Designing an antibody Fv against a tail fiber assembly protein

This site on a tail fiber assembly protein from Enterobacteriaceae mixes oily and aromatic side chains with acids and bases. A binder must cover the oily parts without burying charges that have no partner. All structures and binding outcomes here are computed by a model, and none is measured in an assay.

Target: MVNIKNFTPGNPKTPEQLELANKHRVLFLFSEDGQEWYEAQKQFAADTIKFSYDSDGVIRSISRDVSALWPVNMSVAEVADTTANREWISAAAGGLMVRTL

Starting Fv: VH: DVQLQESGPSLVKPSQTLSLTCSVTGDLIIPNRLSWIRKFPGNRLEYMGYVRYGLPPVYNPSLKSRISITRDTSKNQYYLDLNSVTTEDTATYYCANGAGDYWGQGTLVTVSA VL: DIVLTQSPATLSVTPGNSVSLSCRASQSVSIFLHWYQQKSHESPRLLIKAAVLLDSGIPSRFSGSGSGTDFTLSINSVETEDFGMYFCQQDDSKPYTFGGGTKLEIK

A model of the two together, with the target as the first chain:
């Protein structure tokens, strides 16, 4: 299951990104291991539950569609869409329990 | 911050194509997902569809044969085309980002002869 | 399509009192139910994500609960700025759908 840590704003790295940034002041997000957010989304499975969490492990957004997330200063992970995981995410969203997964 | 603004004609005749533009400005220029939503008279909201970076658009099946959502990344603009409109397409049209926390102000489009 | 039924259609309340607004889905949407506020002549404003997550900048008097088919938006000690329309929205199943809304008005 995908877990990509600590997306932050960063400078464009490809010619395509550079052109967008120069023309339109486009903001890109990069994970701590250097993955760009729009490309990184391709790693997530279609039918999983995706969530963003902050540096304290608090879940801030949850979606089945990873394209609904904009993880500024957050990590993004996925879990299988099971009854147990839906219950876990609902409980974790009420508390700070992301690390147990 | 991000700002979204809809623009286009306020009056369209039946059978014509309704064409709207969503202009995105601010610190975050290319939303991961850009959606079009409309609000009919009587407070009924309809999710029309969306575009994503690098993937095909997704449309509400009720509009599939009539709707087109596209973008021009060089202008940071997103477009809604709705073909063959009738008076039942009279609504306030909104664009919104994928997270749903940024919406345009909405534009009322009236379809009448 | 998943039908979201909101009740009551209109809710009259004196500022300072607490209210609960209901959204019922025609089939389970798990936790993928969101709440929006819309005041006259304004755009919708996201309040609650995924049934329970308060969006950034939203006052703590708002809270959400529920999963599956029955969802509640609660406003503790309603303030005068809270009057307007409230909509639930699901993104569990395509097409995404909205509820019919609850009008919160001053008593």
């Amino acid at each position: 299951m995908v877990n990509i840590k600590n997306f932050t704003p960063g400078n464009p790295k490809t010619p395509e990104q550079l052109e967008l940034a120069n023309k339109h002041r486009v903001l890109f997000l990069f994970s701590e291991d250097g993955q760009e957010w729009y490309e990184a989304q391709k790693q997530f499975a279609a039918d999983t539950i995706k969530f963003s969490y902050d540096s304290d492990g608090v879940i801030r957004s949850i979606s089945r569609d990873v394209s609904a997330l904009w993880p500024v200063n957050m990590s993004v992970a996925e879990v299988a869409d099971t009854t147990a995981n839906r219950e876990w995410i609902s409980a974790a969203a009420g508390g700070l329990m992301v690390r147990t997964l | 911050d991000v700002q979204l603004q809809e623009s286009g004609p306020s009056l369209v005749k039946p059978s014509q194509t309704l064409s709207l533009t969503c202009s995105v400005t601010g610190d975050l220029i290319i939303p991961n997902r850009l959606s079009w939503i409309r609000k009919f008279p009587g407070n009924r909201l309809e999710y029309m569809g969306y575009v994503r970076y690098g993937l095909p658009p997704v449309y509400n099946p009720s509009l599939k044969s009539r709707i087109s959502i596209t973008r021009d990344t060089s202008k940071n603009q997103y477009y809604l085309d709705l073909n063959s409109v009738t008076t039942e397409d009279t609504a306030t049209y909104y664009c919104a980002n994928g997270a749903g926390d940024y919406w345009g102000q909405g534009t009322l489009v009236t379809v009448s002869a | 399509d998943i039908v979201l039924t909101q009740s009551p259609a209109t809710l009259s309340v004196t500022p300072g009192n607490s209210v609960s607004l209901s959204c019922r889905a025609s089939q389970s949407v798990s936790i993928f139910l969101h709440w929006y506020q819309q005041k006259s002549h304004e755009s919708p404003r996201l309040l609650i994500k995924a049934a329970v997550l308060l969006d950034s900048g939203i006052p703590s008097r708002f809270s959400g609960s529920g999963s599956g088919t029955d969802f509640t938006l609660s406003i503790n000690s309603v303030e005068t700025e809270d009057f307007g329309m409230y909509f639930c929205q699901q993104d569990d199943s395509k097409p995404y759908t909205f509820g019919g809304g609850t009008k919160l008005e001053i008593k």

Numbering is sequential along each chain. Binder residues carry VH or VL, and bare residues are the target's. Each mutant is built on the incumbent, the best design so far.

Is a mutant with VH D27→S, VL S30→R, VL F32→P and VL Y96→G a stronger binder? VL F32 lies against I49, I62, S63 and R64, while the others only graze the target. No, it is predicted to be weaker, and the model cannot place it reliably. Losing the phenyl ring may matter, though the changes cannot be separated.

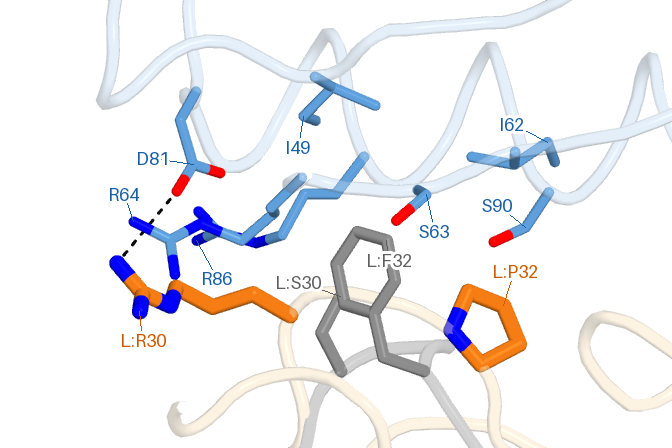
VL S30→R and VL F32→P near I49, I62, R64 and R86, with old side chains gray, new ones orange and target residues blue. Here and below, any dashes link polar atoms that lie close in one sampled model; only those that persist from model to model count as bonds in the text.

How does VH A99→G, at a CDR-H3 residue that brushes A68, affect the favourability of binding? The prediction is essentially unaffected. Glycine brushes A68 too, so the methyl probably contributes little.

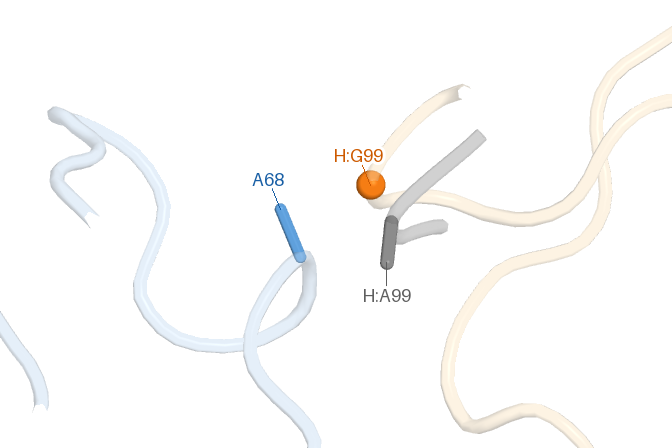
VH A99→G beside A68.

VH N32 touches Y38 and S67 and hydrogen-bonds to Q41 and the S67 backbone. Can VH N32→Q out-bind the incumbent? No, the model has them tied. The longer amide drops the backbone bond but keeps the rest, which seems sufficient.

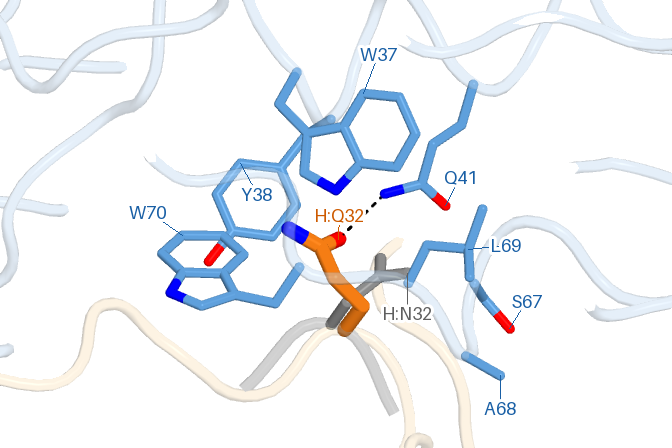
VH N32→Q among Y38, Q41 and S67.

Do VH Y53→T and VL F32→L make a stronger binder? The tyrosine hydrogen-bonds to E16, and the phenylalanine covers I49, I62, S63 and R64. No, predicted binding is about the same. Threonine meets Y38, and leucine keeps only S63 and R64. A new salt bridge from VH R52 to D65 may offset the losses.

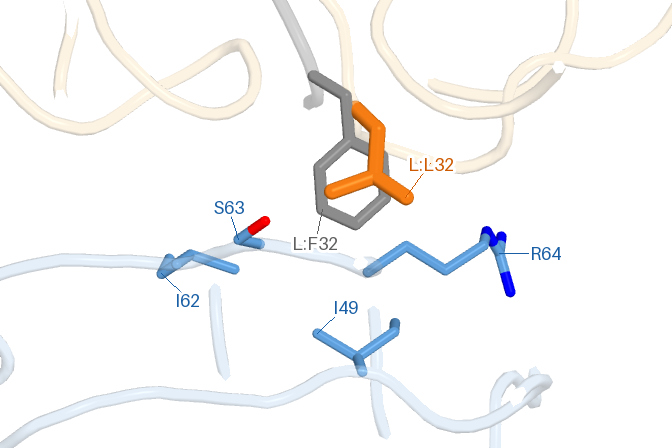
VL F32→L near I49, I62, S63 and R64.

VH A99 and VL Y96 skim A68 and D65, respectively. What do VH A99→Q and VL Y96→E do to the favourability of binding? It goes up in the prediction, and this mutant becomes the incumbent. Glutamine rests on A68, glutamate finds no steady partner, and VL D92 gains a salt bridge to R86. Fuller packing may help, but neither change is tested alone.

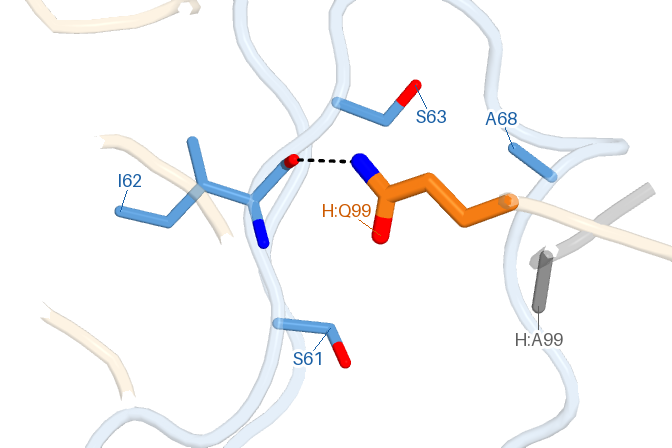
VH A99→Q near S61, I62, S63 and A68.

Can VL S30→N with VL K49→R out-bind the new incumbent? The serine rests on R86, and the framework lysine hydrogen-bonds to S61 and the R60 backbone. No, it is predicted to fall short. Asparagine keeps R86, but arginine loses both bonds, suggesting that positive charge cannot replace lysine's fit against this strand.

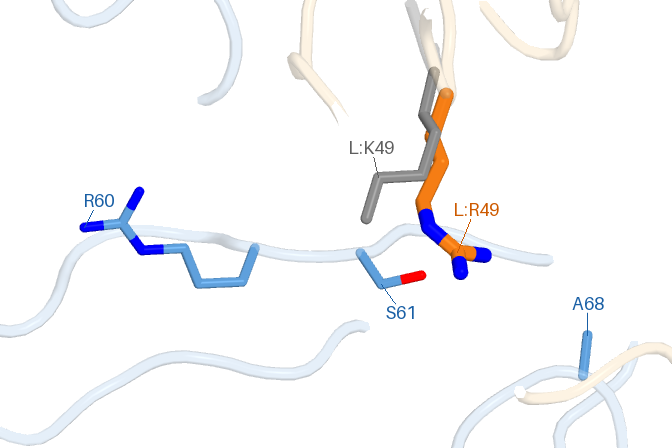
VL K49→R near R60, S61 and A68.

VH N32 now sits against S67, and VL A50 against I62. Do VH N32→F and VL A50→Q give a stronger binder? No, a far weaker one is predicted. The ring hardly reaches Y38. Glutamine bonds to the I62 backbone, but VL K49 loses its hydrogen bonds, perhaps crowded by its larger neighbour.

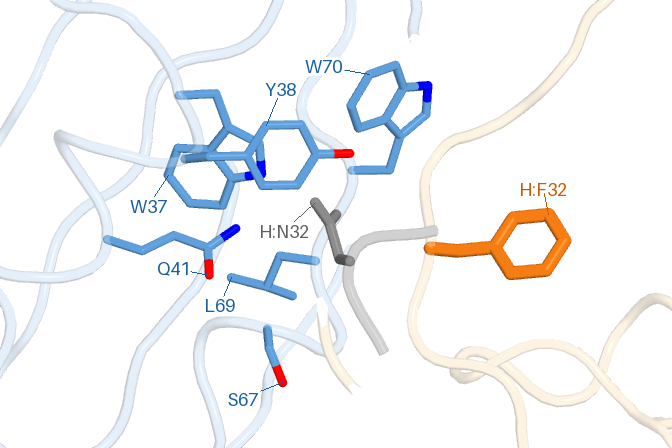
VH N32→F near Y38, Q41 and S67.

How does the favourability of binding respond to VL V52→A, which trims a CDR-L2 contact with A93? Computed binding hardly moves. Alanine only skims S90, while VL I31 gains I49 and other contacts rearrange, possibly compensating.

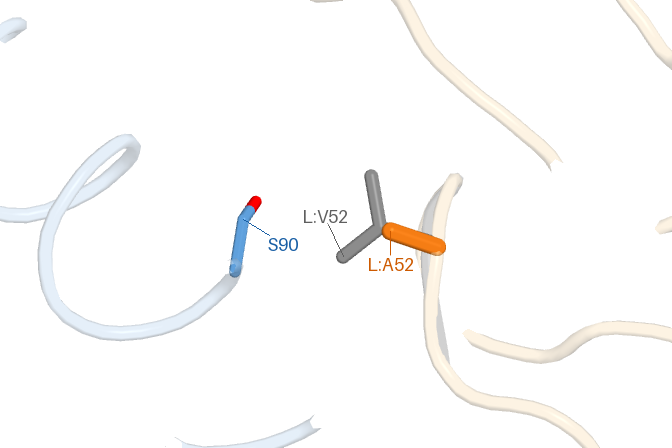
VL V52→A near S90, with the old binder laid onto the new pose.

Can VH L28→A, VH I30→G, VL F32→R and VL K49→Q together out-bind the incumbent? In order, the old residues engage W70; V26 and Y38; I49, I62 and R64; and R60 and S61. No, the mutant is predicted to fall far short, with no credible pose. Stripping hydrophobic contacts from both chains is a plausible cause.

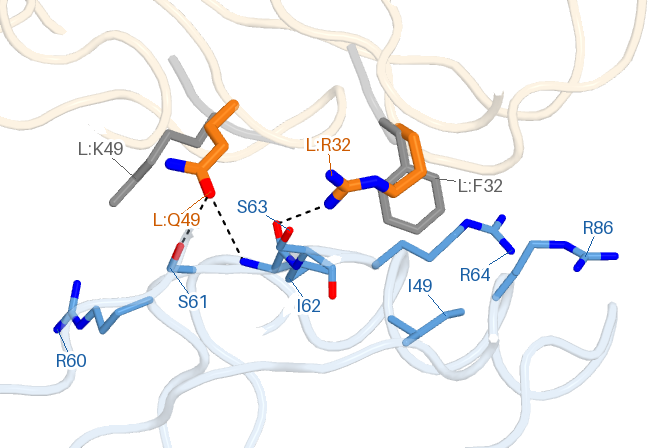
VL F32→R and VL K49→Q near I49, R60, S61, I62 and R64.

Is a mutant with VH N32→K, VL S30→R, VL K49→T and VL L53→V a stronger binder? The first two positions touch S67 and R86, the lysine bonds to R60 and S61, and the leucine covers S61, I62 and A93. No, it is predicted to be much weaker, and its placement is uncertain. Arginine may repel R86, and threonine may be too short for lysine's bonds.

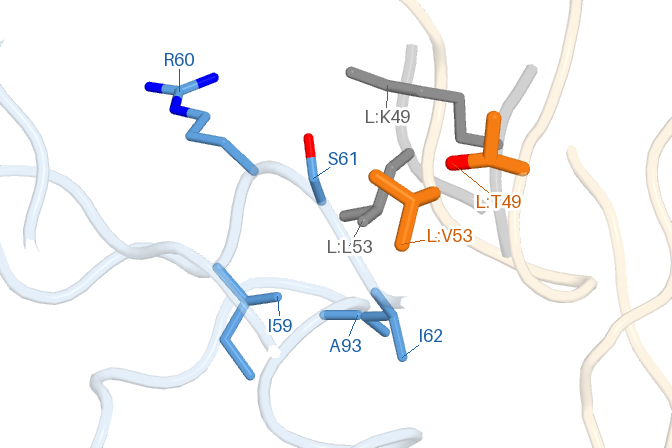
VL L53→V and VL K49→T near R60, S61, I62 and A93.

What happens to the favourability of binding with VH D27→A, VH N32→L, VL S30→E and VL A50→M? The aspartate grazes L27, and the others contact S67, R86 and I62, respectively. It drops sharply in the model, which settles on no convincing pose. Bulk at VL 50 and lost polarity at VH 32 are suspects, though neither is isolated.

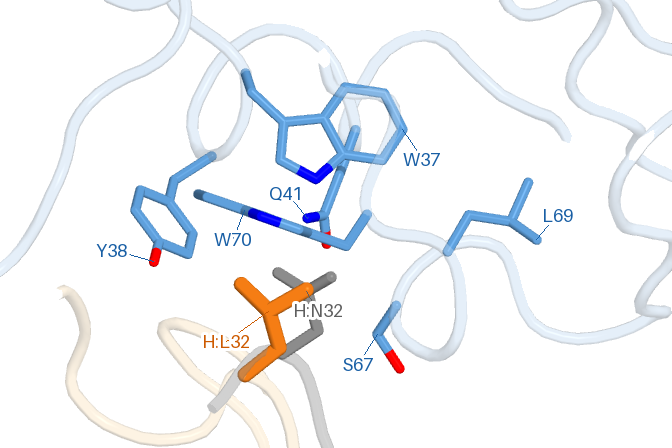
VH N32→L near Y38, Q41 and S67.

In CDR-L1, VL I31 contacts I62, I89 and S90, and VL F32 contacts I49, I62 and R64. Can VL I31→V with VL F32→Y out-bind the incumbent? No, predicted binding is weaker. Valine makes only glancing contact, and tyrosine lies on S63 and R64, away from the isoleucines. The oily patch is probably less well covered.

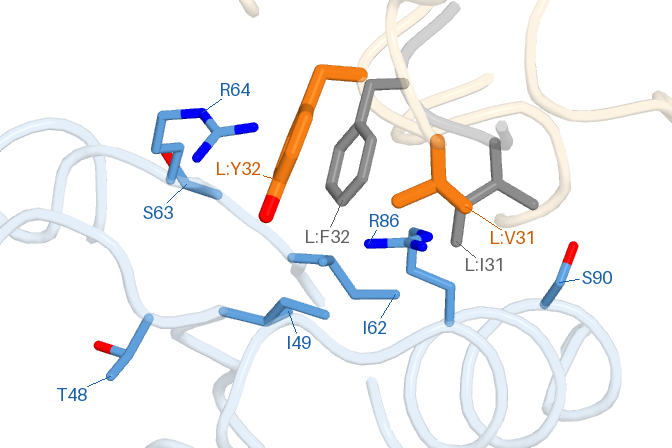
VL I31→V and VL F32→Y near I49, I62, S63, R64 and S90.

VH G54, in CDR-H2, has no steady target contact. Is VH G54→R a stronger binder? Yes, it is predicted to be stronger and becomes the incumbent. Arginine lies along L20 and Y38 and forms a salt bridge with E36. Its long stem and charged tip seem well matched to an oily surface edged with acid.

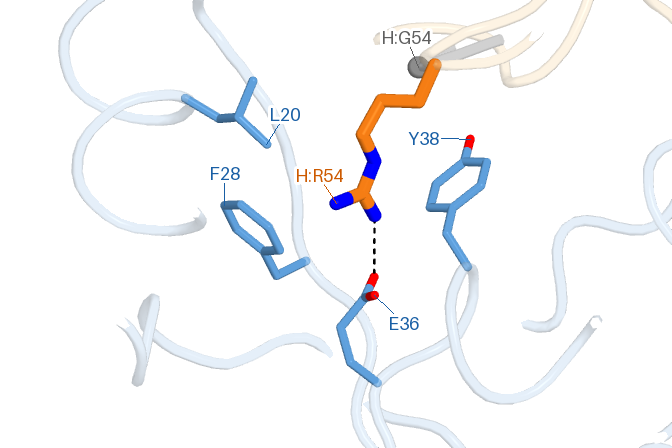
VH G54→R near L20, E36 and Y38, with the old binder laid onto the new pose.

How do VH I30→N, VH V58→G, VL L53→I and VL E96→Y affect the favourability of binding? VH I30 brushes R25, V26 and W70, VL L53 rests on R60 and A93, and the other two lack steady contacts. It rises in the prediction, and all four are carried forward. Asparagine settles on W70, isoleucine covers I59, R60 and I62, the restored tyrosine grazes D65, and glycine stays clear. VH I29 now pairs backbone to backbone with R25 and L27, which may help, though no single change can take the credit.

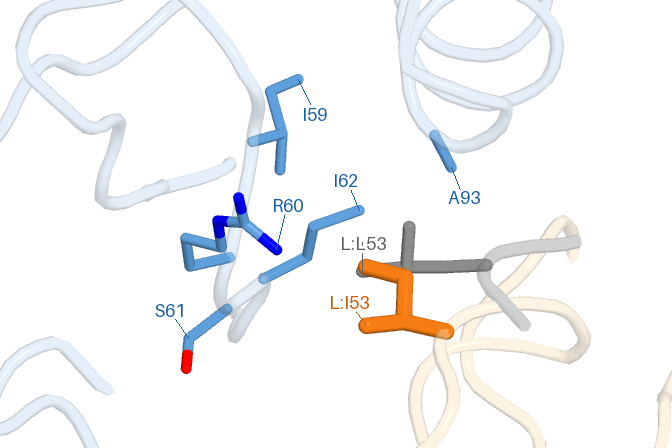
VL L53→I near I59, R60, I62 and A93.

Can VH P56→D with VL I31→F out-bind this incumbent? The proline has no steady partner, and the isoleucine now touches S90. No, the model puts it behind. Aspartate stays unpaired, and phenylalanine meets R86 and I89. VL S30 and VL D92 both lose R86, a possible reason.

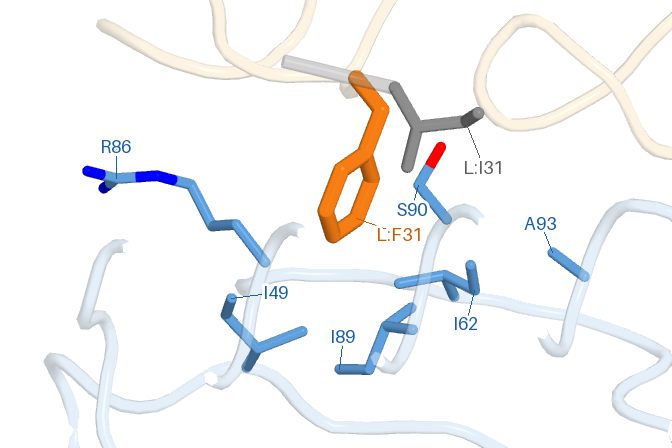
VL I31→F near R86, I89 and S90.

Is VL I31→F with VH L28→S a stronger binder? The old residues touch S90 and L27, respectively. No, it is expected to bind about as well. Serine keeps L27, and the ring spans I49, I62, R86 and I89, while VL F32 loses I62. Phenylalanine therefore seems tolerable at VL 31 in some combinations.

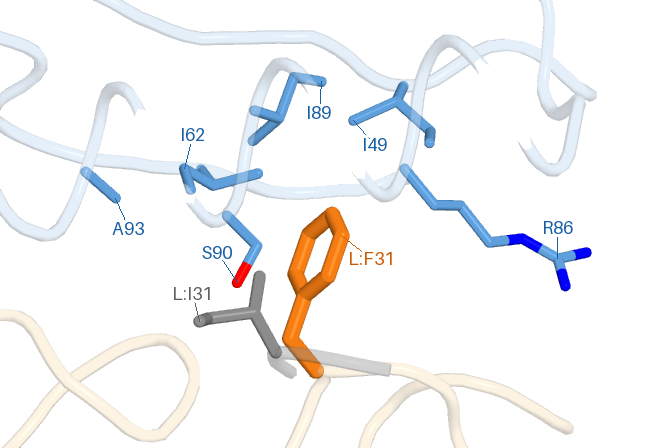
VL I31→F among I49, I62, R86 and I89.

How does the favourability of binding fare with VH L28→G, VH R33→V, VL F32→L and VL D92→N? VH L28 touches L27, and VL F32 spans I49 and I62 through R64. VH R33 forms a salt bridge with D65, as VL D92 does with R64 and R86. It goes down in the prediction, and the pose shifts. Glycine loses contact, valine skims S67 and A68, leucine keeps I62 and S63, and asparagine hydrogen-bonds to R64. Losing the salt bridges and the VH I29 backbone pairing probably contributes.

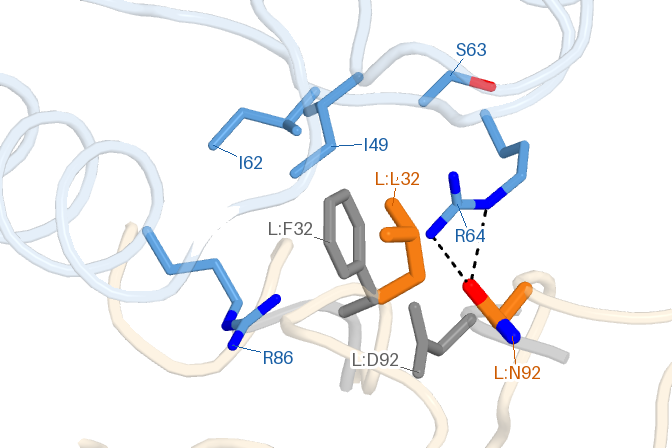
VL F32→L and VL D92→N near I62, S63, R64 and R86.

Can VL I31→Q with VL D92→Q out-bind the incumbent, where these residues touch S90 and pair with R64 and R86, respectively? No, it is predicted to fall short. VL Q31 touches I89 and hydrogen-bonds to S90, but VL Q92 keeps only a backbone hydrogen bond to R64. A neutral amide seems a poor substitute for an acid between arginines.

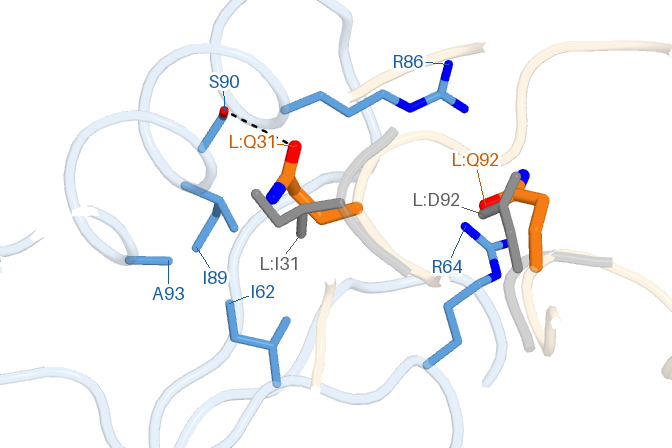
VL I31→Q and VL D92→Q near R64, R86, I89 and S90.

Which design is best overall? It carries VH I30→N, VH G54→R, VH V58→G, VH A99→Q and VL L53→I, with VL 96 back to tyrosine. It is predicted to bind far better than the start, with moderate confidence in the interface.

Final Fv: VH: DVQLQESGPSLVKPSQTLSLTCSVTGDLINPNRLSWIRKFPGNRLEYMGYVRYRLPPGYNPSLKSRISITRDTSKNQYYLDLNSVTTEDTATYYCANGQGDYWGQGTLVTVSA VL: DIVLTQSPATLSVTPGNSVSLSCRASQSVSIFLHWYQQKSHESPRLLIKAAVILDSGIPSRFSGSGSGTDFTLSINSVETEDFGMYFCQQDDSKPYTFGGGTKLEIK

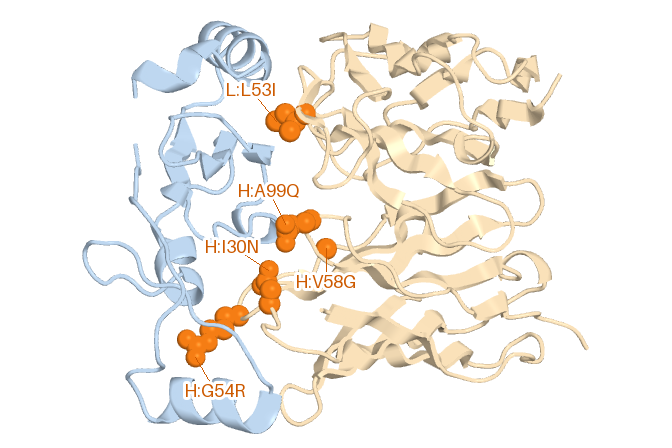
The final complex, with the target pale blue, the binder pale orange and side chains that differ from the start as orange spheres.

What does this target want from a binder? The predictions favor hydrophobic cover over I49, I59 and I62, from VL F32, VL I53 and a small VL A50, with VL K49 bonded to the R60 backbone. They favor complementary charges: VL D92 for R64 and R86, and VH R33 and VH R52 for D65. The clearest single gain is arginine at VH 54, which ends up paired with E16 and E39, although close to K42. CDR-H1 contributes backbone pairing with R25 and L27 and an amide at VH 32 for Q41, while VH N30 and VH Q99 rest on W70.

The predictions lean against replacing VL K49, neutralizing VL D92, enlarging VL A50, putting arginine at VL 30 and giving up the amide at VH 32. These warnings all come from mutants with several changes, so each remains an inference.